Engineer: The target is the YokE-like PH domain-containing protein from Sebaldella.

Target sequence: MAKITMEVLEETLKKYNIENNYDNFIFGYKLSKLIGFADMQIFGIGKNSIILLPVTALGALENEKPEILKFFDEIEGFELKKGLLSHTLIISFLDGKKLKYKINKFVIPYPWHNESVKRLLDKE

Starting binder sequence: SREARRRAEADGEELLRRWEERLEQARHRTRAELFRLIAEAFEELARFIEKHGIPGLQIQIRLFEIHDEAIERHDAQ

Co-folded model of the target and the binder:
């Protein structure tokens, strides 16, 4: 199966006419109580929004239009809470809802993820 | 192919079983020894990915989950 490279991410944004204003892309997952698979997603973190790119159980980008969460319109902000092997991404919505995802310190073979996590944690 | 996928899944489940057993046997070891076991697990993951030619995302997720929990248990003791 093809790897999700930075080129693939950029091509996906272009396919849906989404301007790439995202400085960092990180791979996250949410553990499901259903047996076998975590829900996986890629988060593009930009100045004005977070873009959500779902990933299939087999590791491919889903063939659908990405969801965009705009700061001060839908989300209040985000926090990347540092851990030892994995971190926790918390996205806080204006209505009080929160999304929580686990973000591993690194993902083989996604160097864009490893670099993005490092940059996001360094800004803190 | 379907046979290659089944083989990778079987190898992955065996790898997870071995990691869990190894961590159970090391429950009372030092923190440094725990991190040495974690390093070995990452080397095993790399070989799994090389052998099966897939990213092994689900196995990577489980590796981090299992070893995060082991660290938390150790540090709580």
């Amino acid at each position: 199966m093809a790897k999700i490279t930075m080129e693939v991410l950029e091509e996906t944004l272009k396919k849906y006419n989404i301007e790439n204003n995202y400085d960092n892309f990180i791979f996250g997952y949410k553990l499901s109580k259903l047996i076998g698979f975590a829900d996986m997603q890629i988060f593009g973190i930009g100045k004005n929004s977070i873009i959500l790119l779902p990933v299939t159980a087999l590791g491919a980008l889903e063939n659908e239009k990405p969801e965009i969460l705009k700061f001060f319109d839908e989300i209040e902000g985000f926090e990347l809470k540092k851990g030892l092997l994995s971190h926790t991404l918390i996205i806080s919505f204006l209505d009080g809802k929160k999304l929580k995802y686990k973000i591993n310190k690194f993902v083989i073979p996604y160097p864009w993820h490893n670099e993005s996590v490092k940059r996001l944690l360094d800004k803190e | 192919s379907r046979e290659a996928r089944r083989r990778a899944e079987a190898d992955g489940e065996e790898l997870l079983r071995r990691w869990e057993e190894r961590l159970e046997q090391a429950r009372h070891r030092t923190r440094a020894e725990l991190f040495r076991l974690i390093a070995e697990a990452f080397e095993e993951l790399a070989r799994f990915i090389e052998k099966h030619g897939i990213p092994g995302l689900q196995i990577q997720i489980r590796l981090f989950e299992i070893h995060d929990e082991a660290i938390e248990r150790h540090d709580a003791q």

Analyst: All structures and outcomes here are computed predictions, untested by experiment.

Engineer: What does D68N do in the binder's third helix?

Analyst: It is predicted to strengthen binding, so it enters the running best. Like Asp68, Asn68 lies against target Leu85 and hydrogen bonds to target Ser86, though the bond to Leu85's backbone goes. Binder Ile54, Gln58 and Glu65 gain contacts with target Met1, Ala38 and Lys102 respectively, while binder Leu57 leaves target Met40. A neutral amide may sit more comfortably than a charge beside this partly hydrophobic loop.

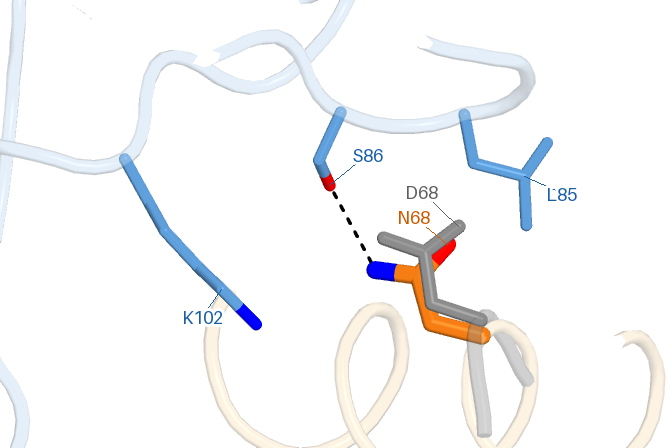
D68N, with the old side chain gray, the new one orange, and target Leu85, Ser86 and Lys102 blue. The close-ups each come from a single predicted structure, whose polar contacts are dashed; the discussion ignores those that don't recur across predictions.

Engineer: With Asn68 in place, what about I54L and E65A?

Analyst: The modelled interaction gets weaker. Binder Ile54 reaches target Met1, Lys3 and Gly59, but leucine keeps only Met1. Binder Glu65 hydrogen bonds to target Tyr29 and forms a salt bridge with target Lys102, whereas alanine merely grazes target Leu31. Either replacement could be responsible.

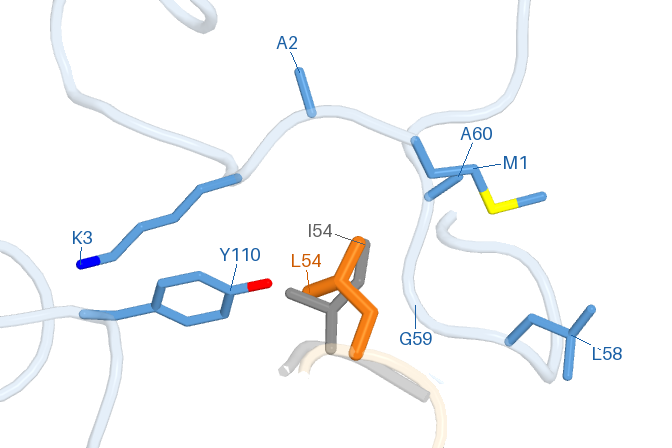
I54L beside target Met1, Lys3 and Gly59.

Engineer: How does E65R fare with N68S?

Analyst: This pair is predicted to impair binding. Arginine keeps target Leu31 but loses Tyr29 and Lys102, whose positive charge may repel it. Serine gives up the hydrogen bond to target Ser86 and hardly reaches Leu85. The costs at the two sites cannot be separated.

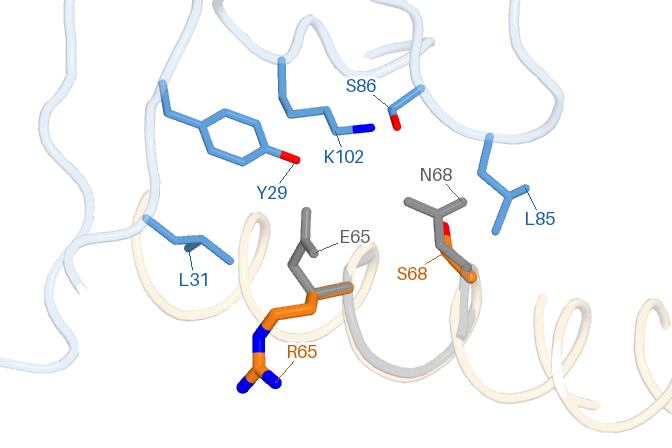
E65R and N68S with target Tyr29, Leu31, Leu85, Ser86 and Lys102.

Engineer: And A46G in the second helix, with I71N in the third?

Analyst: Predicted binding weakens greatly, and the binder cannot be placed reliably. In the running best, Ala46 skims target Ile108 and Ile71 rests against target Leu85. Glycine may loosen the helix, and polar asparagine may suit leucine poorly, but neither effect is isolated.

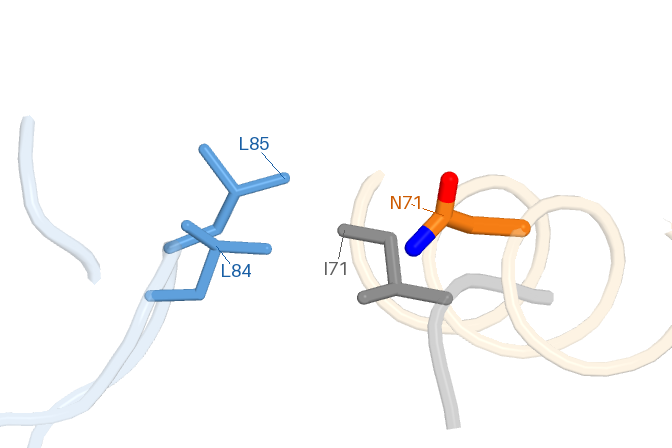
I71N near target Leu84 and Leu85.

Engineer: What happens with Q60F, in the third helix?

Analyst: The modelled interaction gets much weaker, with no dependable placement. Binder Gln60 lies against target Ile108 and hydrogen bonds to its backbone. Phenylalanine cannot make that bond, which plausibly matters for positioning the helix.

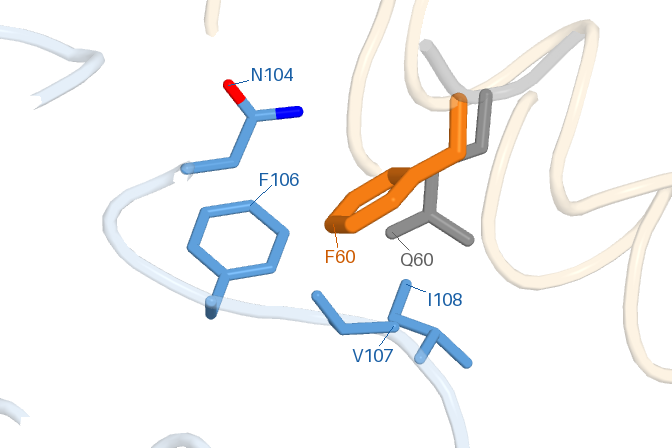
Q60F laid onto the earlier design's pose, with target Phe106, Val107 and Ile108.

Engineer: What about its neighbour, with I61A?

Analyst: That is predicted to weaken binding sharply. Binder Ile61 spans target Tyr29, Ala38 and Met40, a hydrophobic patch on the strands. Alanine retains only Tyr29, and binder Ile54 also loses target Met1. A methyl group seems too small to cover the patch.

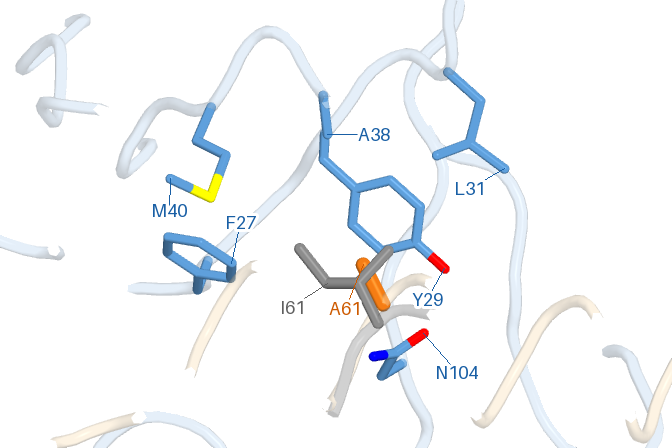
I61A with target Tyr29, Ala38 and Met40.

Engineer: How does F64L compare, one turn along?

Analyst: It is predicted to impair binding severely, leaving the binder's position uncertain. Binder Phe64 nestles among target Leu85, Asn104 and Phe106. Leucine is also hydrophobic, so the ring's size and flat shape probably matter.

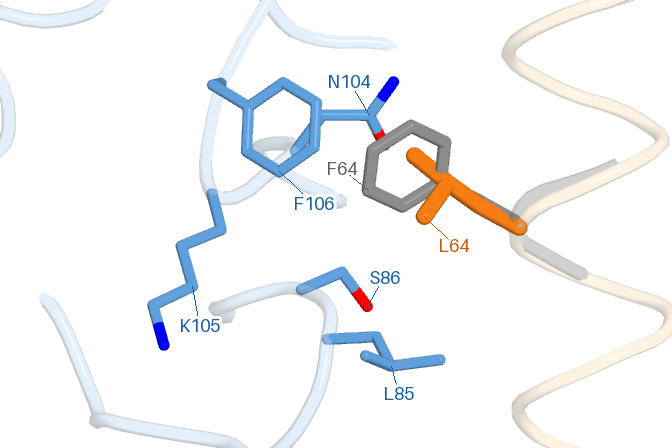
F64L among target Leu85, Asn104 and Phe106.

Engineer: What comes of E43Q together with P55S?

Analyst: The modelled interaction gets stronger, and both join Asn68 in the running best. The contacts don't explain it. Position 43, in the binder's second helix, has no consistent target contact either way, and position 55, early in the third, only brushes target Leu58 before and after.

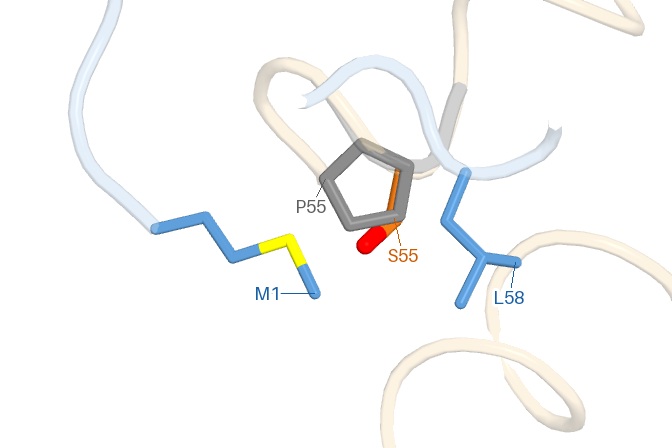
P55S near target Met1 and Leu58.

Engineer: On that design, what does L57H do?

Analyst: It is predicted to weaken binding substantially. Binder Leu57 sits against target Pro109 and Tyr110. Histidine trades Pro109 for target Phe27 and hydrogen bonds to Tyr110, while binder Leu45 loses target Ile108. The new bond may not repay putting a polar ring in hydrophobic surroundings.

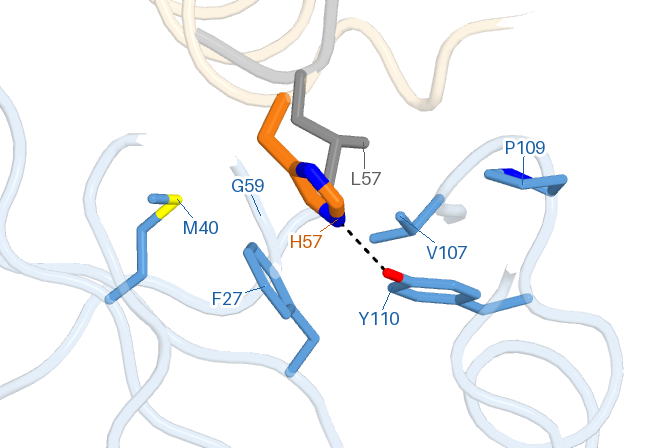
L57H with target Phe27, Pro109 and Tyr110.

Engineer: And E65F?

Analyst: The modelled interaction becomes far weaker. Phenylalanine keeps target Leu31 but loses glutamate's hydrogen bond to target Tyr29 and salt bridge with target Lys102. Alanine and arginine lose these too, suggesting that the carboxylate is what this site favors.

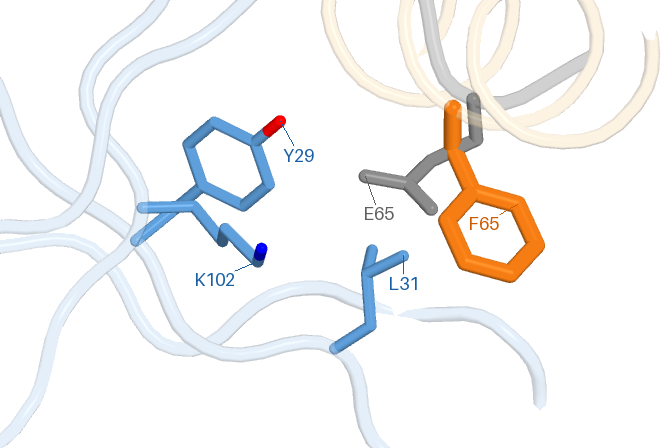
E65F beside target Tyr29, Leu31 and Lys102.

Engineer: What about E9V in the first helix, plus Q60M?

Analyst: Together they are predicted to impair binding greatly, and no reliable arrangement emerges. Binder Glu9 only grazes target Phe37, whereas binder Gln60 bonds to the backbone of target Ile108. Methionine, like phenylalanine, lacks the amide, making it the likelier cause, though E9V may contribute.

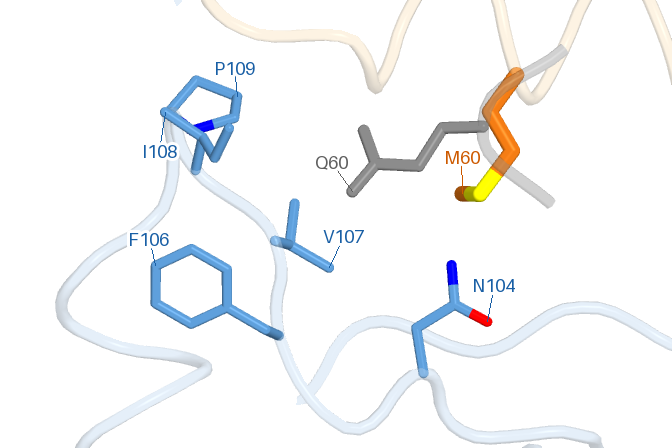
Q60M with target Phe106, Val107 and Ile108.

Engineer: How does F42W fare in the second helix?

Analyst: Predicted binding weakens markedly. Binder Phe42 touches target Leu85 and Phe106, while tryptophan meets target Phe106 and Ile108. The larger ring may fit less well between the two loops, giving up the link to Leu85.

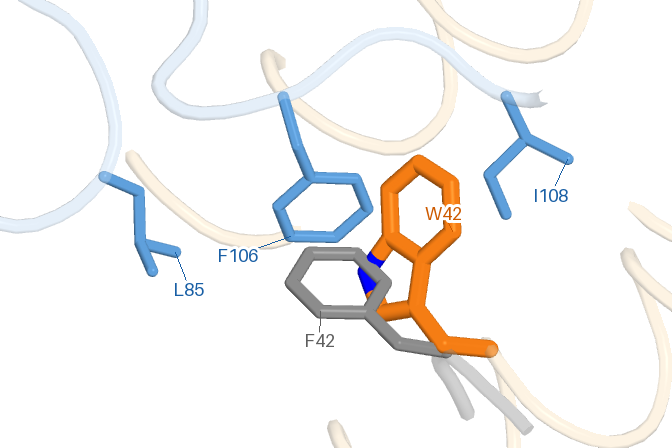
F42W with target Leu85, Phe106 and Ile108.

Engineer: What is the effect of H67L, in the third helix?

Analyst: It is predicted to improve binding and is carried into the running best. Both side chains make only glancing contact with target Leu85, so the contacts offer no clear reason. Leucine's greater preference for helices is one possibility.

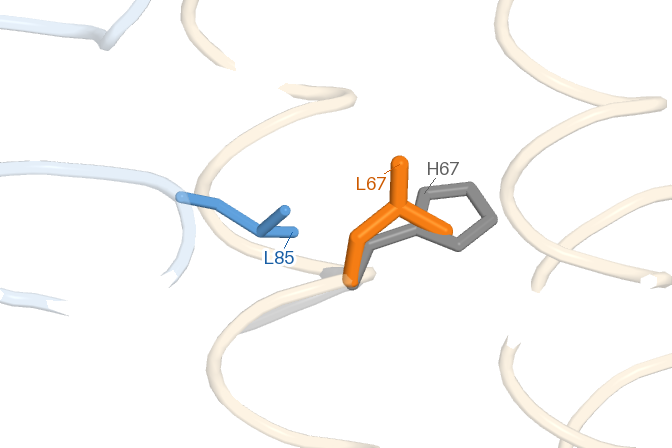
H67L beside target Leu85.

Engineer: From there, what do L57I and I61K do?

Analyst: They are predicted to weaken binding. Binder residue 57 shifts from target Pro109 and Tyr110 to Phe27 and Met40. Binder Lys61 keeps target Tyr29 but loses Ala38 and Met40, and binder Gln58 loses its bond to Ala38's backbone. A charge probably suits this hydrophobic patch poorly, although either replacement could contribute.

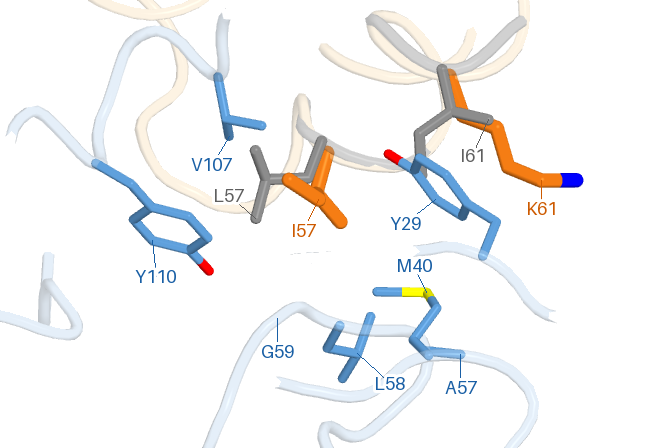
L57I and I61K with target Tyr29, Met40 and Tyr110.

Engineer: And Q58T with F64Y?

Analyst: The modelled interaction gets weaker. Threonine loses glutamine's hydrogen bonds to the backbones of target Ala38 and Ala57. Tyrosine keeps target Leu85 and Asn104 but swaps packing against Phe106 for a bond to its backbone. Binder Phe42 also loses target Leu85 and Phe106. New contacts, including binder Ile38 with target Leu85, apparently don't compensate, and neither replacement can be singled out.

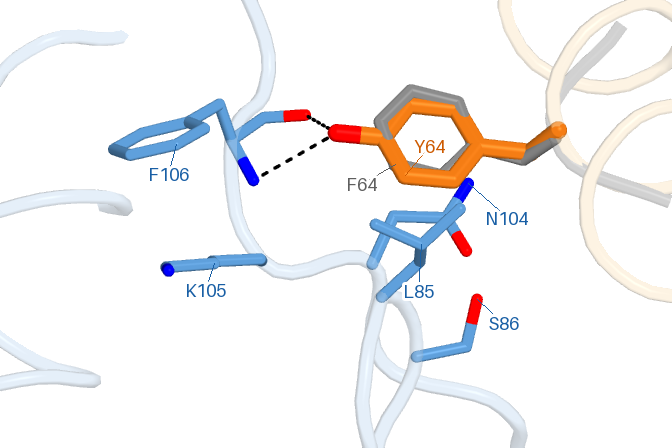
F64Y among target Leu85, Asn104 and Phe106.

Engineer: What about F64M alone?

Analyst: It is predicted to impair binding heavily. Methionine stays against target Leu85 and Asn104 but loses Phe106, as does binder Phe42. Despite gains elsewhere, including a bond from binder Gln60 to Phe106's backbone, a flexible chain seems a poor substitute for the ring.

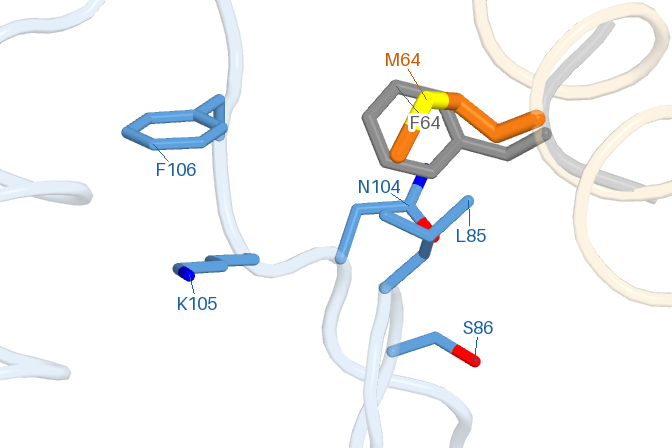
F64M with target Leu85, Asn104 and Phe106.

Engineer: How does A46G do when paired with L67R?

Analyst: The modelled interaction is much weaker. Glycine loses alanine's faint touch on target Ile108. Arginine adds a hydrogen bond to the backbone of target Leu85, but binder Phe42 and Phe64 both lose that leucine. Both designs containing A46G fare poorly, consistent with a loosened helix, though each has another replacement.

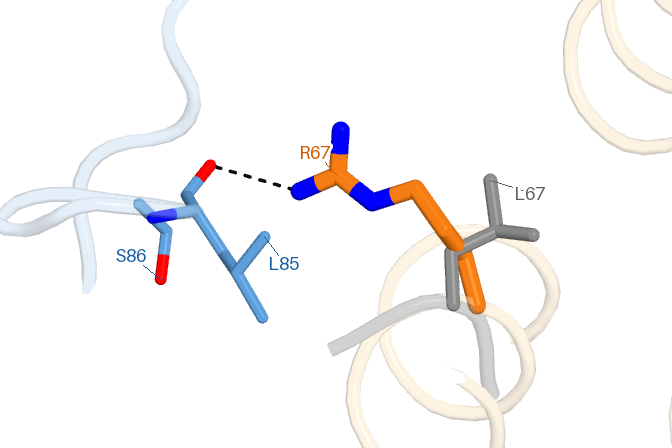
L67R near target Leu85 and Ser86.

Engineer: What does F64H do?

Analyst: It is predicted to weaken binding greatly. Histidine keeps target Leu85 and Asn104, adding a hydrogen bond to the latter, but loses target Phe106. Taken with leucine, methionine and tyrosine, this suggests a preference for a large, nonpolar ring.

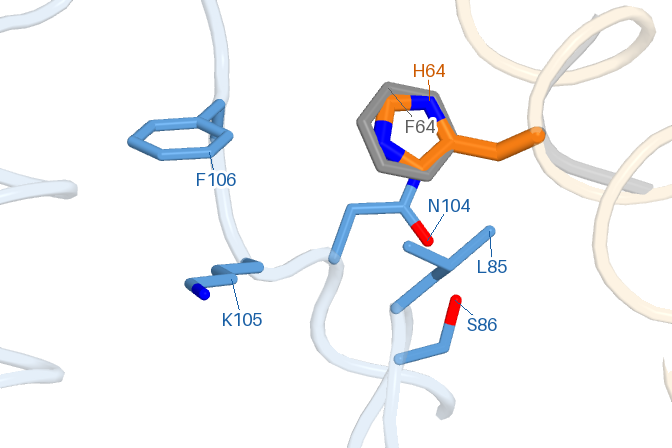
F64H beside target Leu85, Asn104 and Phe106.

Engineer: Which design is best overall?

Analyst: The one carrying D68N, E43Q, P55S and H67L. It is predicted to bind far more strongly than the start, with a confidently modelled interface.

Final sequence: SREARRRAEADGEELLRRWEERLEQARHRTRAELFRLIAEAFQELARFIEKHGISGLQIQIRLFEILNEAIERHDAQ

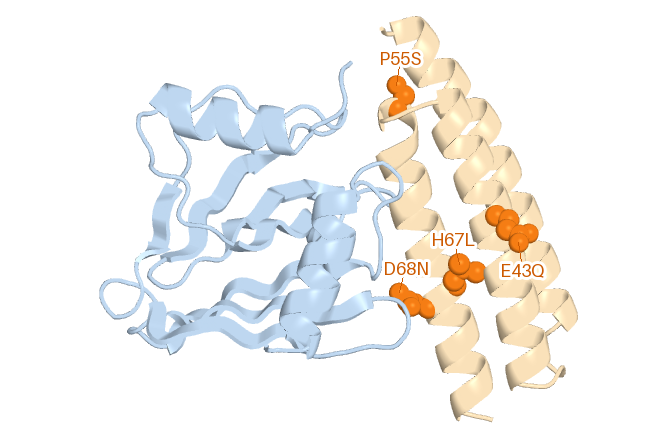
The final complex, with the target pale blue, the binder pale orange, and the side chains from E43Q, P55S, H67L and D68N as orange spheres.

Engineer: What does this target want from a binder?

Analyst: The predictions favor a hydrophobic face centred on the binder's third helix. That means Leu57 against target Pro109 and Tyr110, Ile61 across target Tyr29, Ala38 and Met40, and Phe64 between target Leu85 and Phe106. From the second helix, binder Phe42 shares those last partners, while Leu45 and Ile49 cover target Ile108.

Around this face, they favor specific polar groups on the binder: Gln58 and Gln60 bonding to target backbone, acidic Glu65 for target Tyr29 and Lys102, and neutral Asn68 for target Ser86. At the margins they favor binder Leu67 and the pair Gln43 and Ser55, for reasons the contacts leave open.

They disfavor shrinking binder Ile61, enlarging Phe42, replacing Phe64, putting histidine at 57, or making Gln60 or Glu65 hydrophobic. Glycine at 46 and lysine at 61 are also suspect, though seen only in pairs. Trading hydrophobic packing for a new hydrogen bond repeatedly goes with weaker predicted binding.